# Swapping residues in a minibinder against a putative gamma-glutamylcyclotransferase

The target is a putative gamma-glutamylcyclotransferase from Flavobacteriaceae.

Target sequence: MHRNTATHHLFTYGTLQEKEVQLGVFSRLLGGYDDTLHGHRISDIKVAGLYPTLEPTHNPQDIIHGKVYVLTDDELKKADFYEGDAYERIEVGLLSGKKAWVYLAR

Starting binder sequence: SKKEEKELAKEGLEIIKEYGMSRASKILGFTEEEKKFFKEVFEKADDVKELKKDDEFISILIKNMKKIKEQ

Co-folded model of the target and the binder:
């Protein structure tokens, strides 16, 4: 049985929001919507000394504003390749009640 | 030497695999024109193994790796 229609929600807080990045990675502009991830903050530790990552906190008042995009299985693989092995993908609950993937430093 | 260039290309591809397209472009010191070419090659690739099939990209990668090693 072929699996060719799966959809994934990806919460973004970095460069995947940029139109030029989306065109290069996905060959299209993504429609998306604003959402909020609670219980997390931007870490003081940066990937490669330059790029932000997230860390969980004990405080639900710690929030991150971002955008959610809907991706196919193939597009999620391209996002994985774009982000590289220094980042891992985990599933989180958003303030809206939706579940989404988010990238954070390993 | 050709052996040294193969090792530089391998190291550069490992940087791309580890840090992804955008971060690796900055680490490798790609010019704006080289970034445009990399995006074109990257768009067609599913992983770093496909990147190494593009001889022109590998030449760019080796050139920039040599610059990094000279710092």
């Amino acid at each position: 049985m072929h699996r060719n229609t799966a959809t994934h929600h990806l919460f973004t807080y970095g460069t995947l929001q940029e139109k030029e990045v989306q065109l290069g990675v996905f060959s299209r502009l993504l429609g998306g919507y604003d959402d909020t991830l609670h219980g997390h903050r931007i870490s003081d530790i940066k990937v490669a000394g330059l790029y932000p990552t997230l860390e969980p906190t004990h405080n639900p008042q710690d929030i991150i504003h971002g955008k959610v995009y809907v991706l196919t299985d193939d597009e999620l693989k391209k996002a994985d390749f774009y982000e590289g092995d220094a980042y891992e993908r985990i599933e989180v609950g958003l303030l809206s009640g939706k579940k989404a993937w988010v990238y954070l430093a390993r | 030497s050709k052996k040294e260039e193969k090792e530089l290309a391998k190291e550069g591809l490992e940087i791309i695999k580890e840090y992804g397209m955008s971060r690796a472009s900055k680490i490798l010191g790609f010019t704006e024109e080289e970034k445009k070419f990399f995006k074109e090659v990257f768009e067609k690739a599913d992983d770093v193994k496909e990147l190494k099939k593009d001889d022109e990209f590998i030449s760019i990668l080796i050139k920039n790796m040599k610059k990094i090693k000279e710092q």

All structures here are predicted, and every effect is computed from the modelled interface rather than measured.

## 1. F42E

F42E, in binder helix 3, reduces predicted binding. An aromatic ring gives way to a carboxylate, but neither design can be placed reliably on the target, so contacts cannot explain the loss. The starting design remains the baseline.

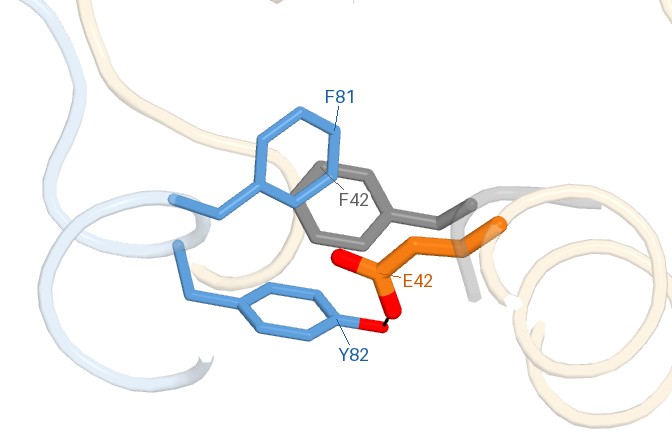
F42E near target F81 and Y82, with the old binder laid onto the new pose (old side chain gray, new one orange, target residues blue). Only one of the repeated predictions is pictured each time, with dashes for its possible hydrogen bonds; only those that persist from model to model count as bonds in the text.

## 2. K26E

Predicted binding improves with K26E, a charge reversal in helix 2. The binder now adopts a well-defined pose, with its E26 against target L50. That contact with a nonpolar side chain does not explain a preference for negative charge. This mutant becomes the baseline.

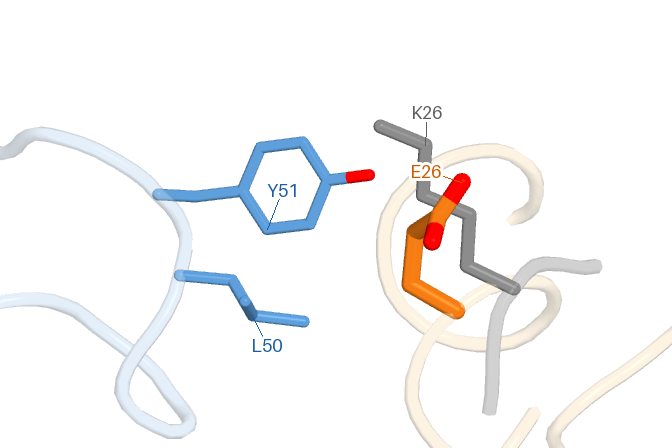
K26E beside target L50 and Y51.

## 3. I27K/D46P

I27K/D46P sharply reduces predicted binding, and the pose becomes uncertain. In the baseline, I27 of helix 2 rests on target A48, while binder loop residue D46 grazes target F81. Lysine may spoil a hydrophobic contact, or proline may distort the loop.

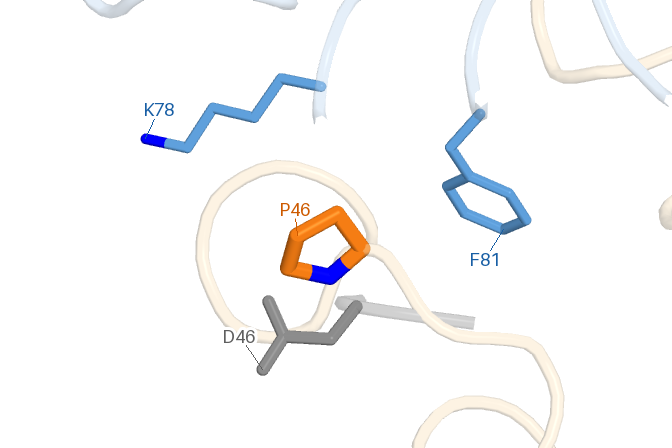
D46P with target K78 and F81.

## 4. E26Q/D47G

With E26Q/D47G, predicted binding is greatly reduced and no reliable placement emerges. Glutamine neutralizes the side chain touching target L50, and glycine may loosen a binder loop at the edge of target F81. Either swap could be responsible.

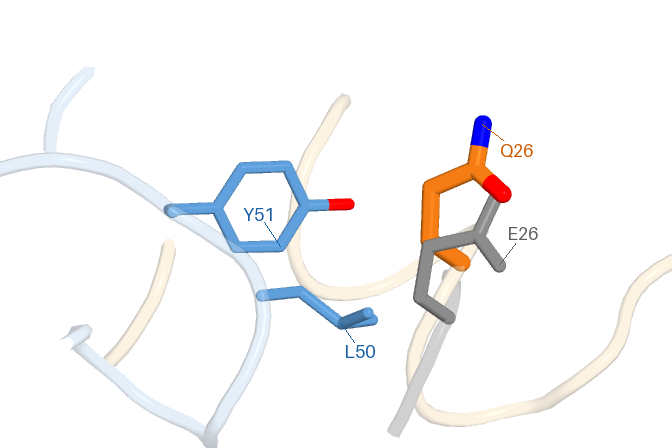
E26Q next to target L50 and Y51.

## 5. G20Y

G20Y causes a large reduction in predicted binding. Binder G20, in the loop between helices 1 and 2, skims target F81 through G84, whereas the mutant has no dependable pose. A ring probably needs more room than this turn offers.

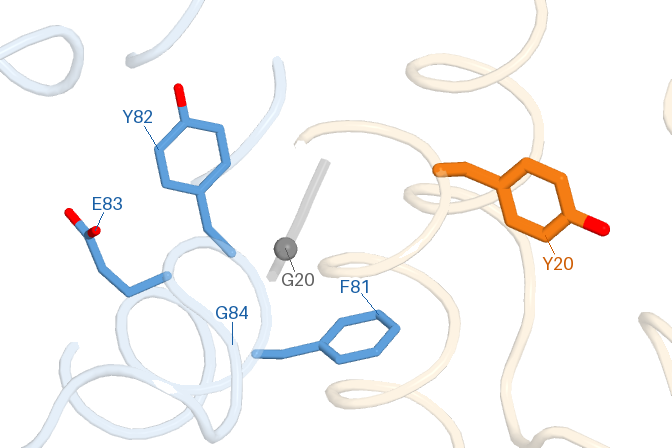
G20Y laid onto the baseline pose, with target F81, Y82, E83 and G84.

## 6. K17T/R23M

Predicted binding falls steeply for K17T/R23M, leaving the placement unresolved. In the baseline, K17 of helix 1 forms a salt bridge with target D85. R23 of helix 2 pairs with target E83 and lies against target Y51 and Y87. Both positive charges disappear together, so the cost cannot be assigned to either swap.

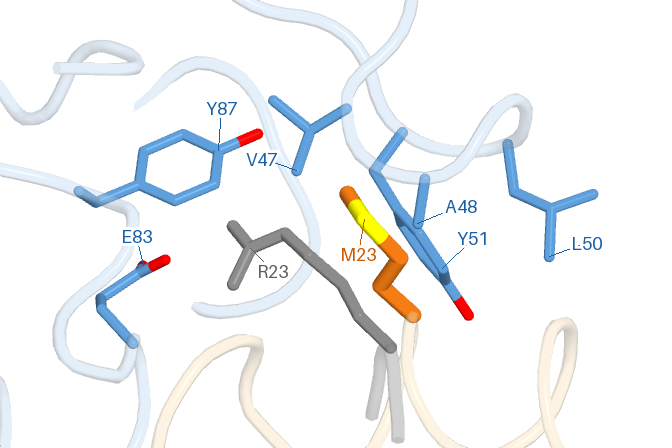
R23M laid onto the baseline pose, near target Y51, E83 and Y87.

## 7. E18Q

E18Q, in helix 1, reduces predicted binding. Removing a negative charge near target D85 might seem helpful, and the backbone hydrogen bonds to target D85 and A86 survive. However, glutamine no longer fits snugly against D85, which may outweigh any relief from repulsion.

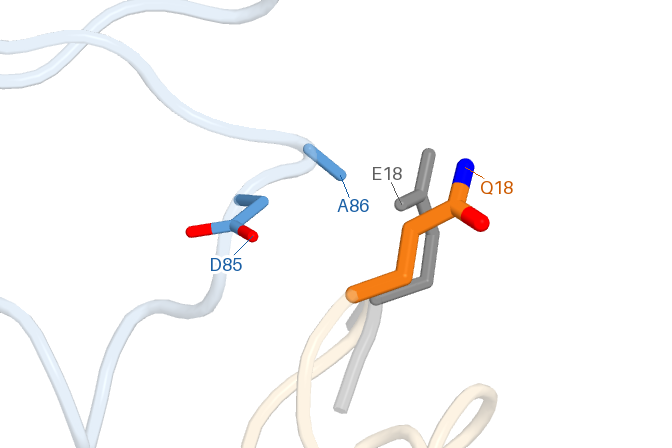
E18Q alongside target D85 and A86.

## 8. K39R/F42Y

The helix 3 mutant K39R/F42Y has much lower predicted binding and an uncertain pose. Baseline K39 only brushes target E20, while F42 nestles against target F81 and Y82. An added hydroxyl may suit that aromatic patch poorly, though the pair does not isolate it.

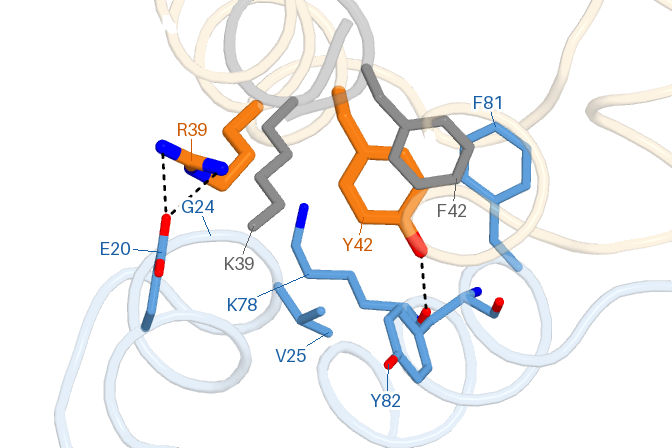
K39R and F42Y with target residues including E20, F81 and Y82.

## 9. M21Y

Predicted binding is reduced by M21Y, at the start of helix 2. Both methionine and tyrosine lean on target Y82 and share a backbone hydrogen bond with it, so the contacts leave the difference unexplained.

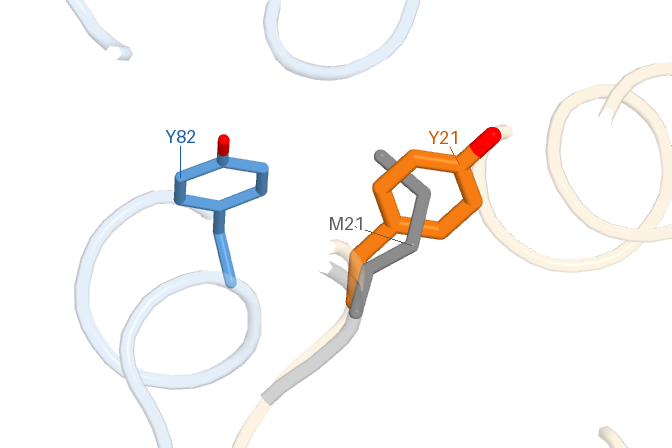
M21Y beside target Y82.

## 10. R23E/E26R

R23E/E26R, which exchanges charges along helix 2, strongly reduces predicted binding and yields no trustworthy pose. Glutamate replaces the arginine paired with target E83, where it could be repelled. Arginine meanwhile returns a positive charge to binder position 26, beside target L50, where lysine also does worse than glutamate.

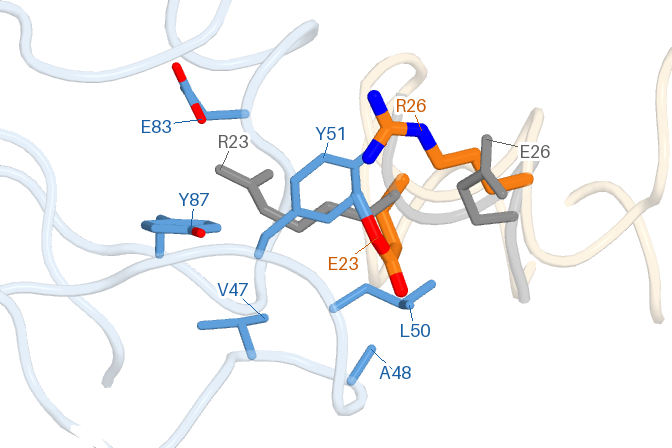
R23E and E26R near target L50, Y51, E83 and Y87.

## 11. E18I/E43L

E18I/E43L lowers predicted binding. Binder I18 keeps the backbone hydrogen bonds but, like glutamine, gives up packing against target D85. In helix 3, L43 touches target G24 as glutamate does, and binder R23 gains contact with target V47. The resemblance to E18Q suggests a cost at position 18 without proving it.

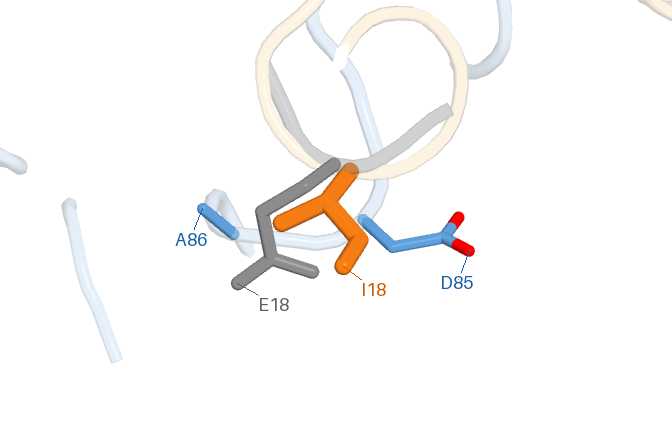
E18I with target D85 and A86.

## 12. M21P/K39R

M21P/K39R improves predicted binding. Binder P21 loses the backbone hydrogen bond to target Y82 but now touches F81 as well as Y82, and proline often suits the start of a helix. Binder R39 turns a glancing contact with target E20 into a salt bridge.

Elsewhere, binder E26 gains a hydrogen bond to target Y51, and binder E18 loses its packing against target D85. Either swap may drive the gain, and both join K26E in the baseline.

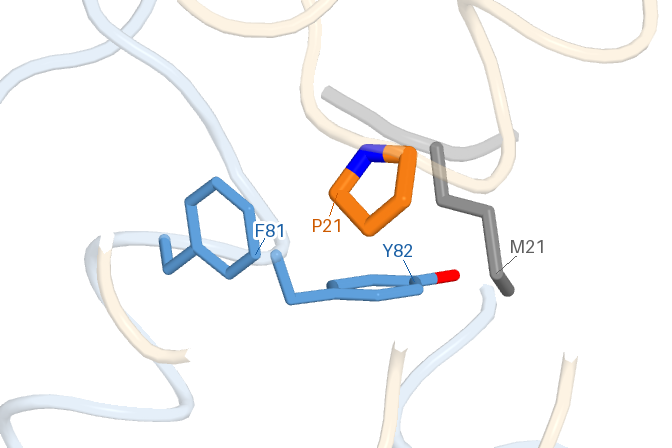
M21P next to target F81 and Y82.

## 13. R23W

Predicted binding drops heavily with R23W, and the pose is no longer dependable. Baseline R23 lies against target Y51 and Y87 while reaching target E83. A broad, rigid indole may not fit where the flexible arginine does.

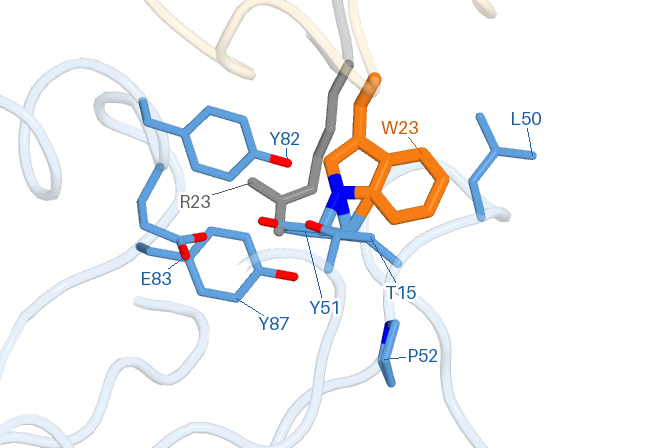
R23W among target Y51, Y82, E83 and Y87.

## 14. K17H

K17H greatly reduces predicted binding. Histidine touches target D85 and retains the backbone hydrogen bond, but the salt bridge is gone, as expected for a shorter, mostly neutral side chain. Binder P21 also loses contact with target F81, and binder E26 its hydrogen bond to target Y51. This single swap suggests that the lysine helps anchor the interface.

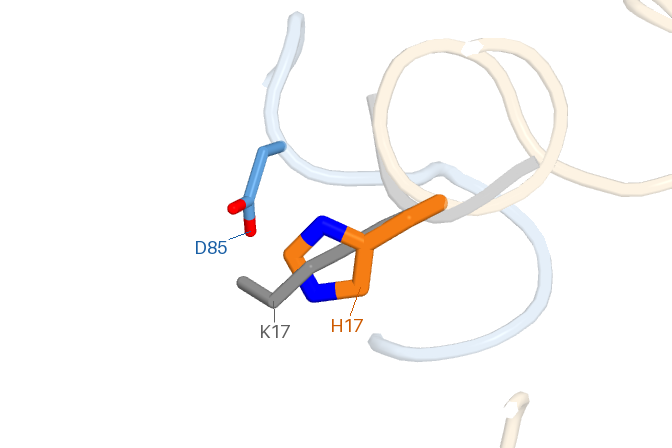
K17H beside target D85.

## 15. G20W

With G20W, predicted binding is far lower and the binder cannot be placed reliably. As with tyrosine, a large ring probably crowds target F81 through G84, or the binder loop may need a backbone shape that favors glycine.

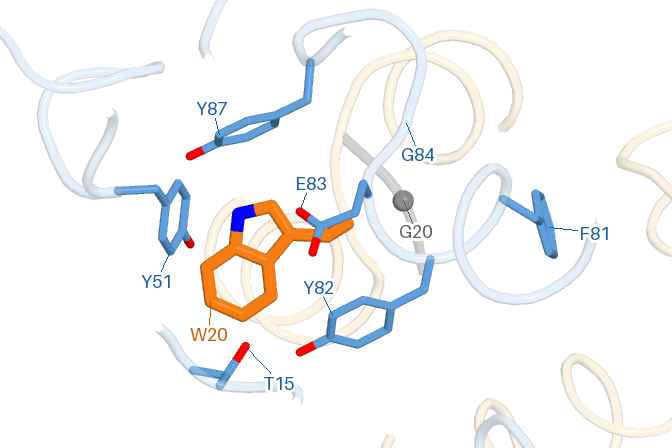
G20W laid onto the baseline pose, near target Y51, F81, Y82, E83 and G84.

## 16. Y19F

Y19F, in helix 1, leaves predicted binding essentially unchanged. Either ring sits against target V47, A48 and A86, so the hydroxyl appears dispensable on this nonpolar patch. The baseline keeps Y19.

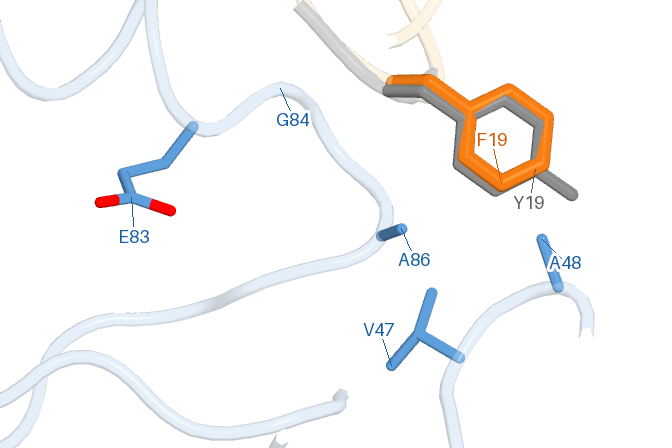
Y19F near target V47, A48 and A86.

## 17. D47Y

D47Y reduces predicted binding by a wide margin and leaves the pose in doubt. The faint contact between binder D47 and target F81 hardly explains this. Since the mutant containing D47G also fares poorly, aspartate may help shape the binder loop.

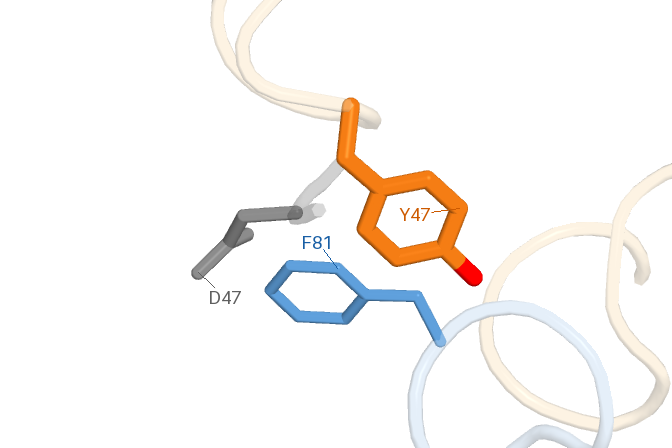
D47Y with target F81.

## 18. R23A

Predicted binding is improved by R23A. Alanine keeps contact with target Y51 but gives up arginine's links to target E83 and Y87. Binder S22 gains hydrogen bonds to target Y51 and Y82, and binder E18 settles against target D85 again. Binder P21 loses contact with target F81, and binder E26 its hydrogen bond to target Y51.

A small side chain may let helix 2 seat better, repaying the lost salt bridge. This mutant becomes the baseline.

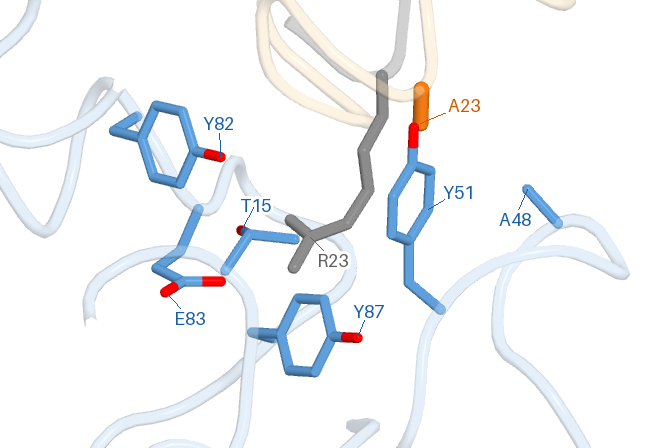
R23A among target Y51, Y82, E83 and Y87.

## What the predictions favor

The best design of the series is M21P/R23A/K26E/K39R, with a confidently modelled interface and predicted binding greatly improved over the start.

Final binder sequence: SKKEEKELAKEGLEIIKEYGPSAASEILGFTEEEKKFFREVFEKADDVKELKKDDEFISILIKNMKKIKEQ

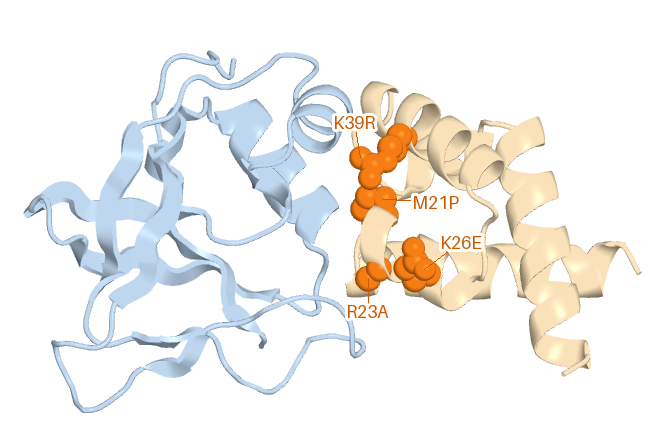
The final complex, with the target pale blue, the binder pale orange and side chains that differ from the start as orange spheres.

At the end of binder helix 1, the predictions favor K17 for its salt bridge to target D85, and E18 against target D85 and A86, both supported by backbone hydrogen bonds. Either tyrosine or phenylalanine at position 19 covers target V47, A48 and A86.

Compact residues are favored next: G20 in the turn, P21 on target Y82, S22 hydrogen bonding to target Y51 and Y82, and A23 on target Y51. Glutamate is preferred at binder position 26, beside target L50.

Further along, binder F42 supplies a nonpolar ring for target V25, K78, F81 and Y82, and the untested binder V48 and L51 also cover F81. Binder E43 hydrogen bonds to target G24, S27 and K78, and binder A45 to K78. Binder R39 is retained, but its salt bridge is absent from the final model.

The predictions disfavor bulky rings at binder positions 20, 21, 23 and 47, histidine at 17, glutamine at 18 and glutamate at 42. Swaps that lose only in pairs, such as I27K/D46P, warrant caution but cannot be judged individually.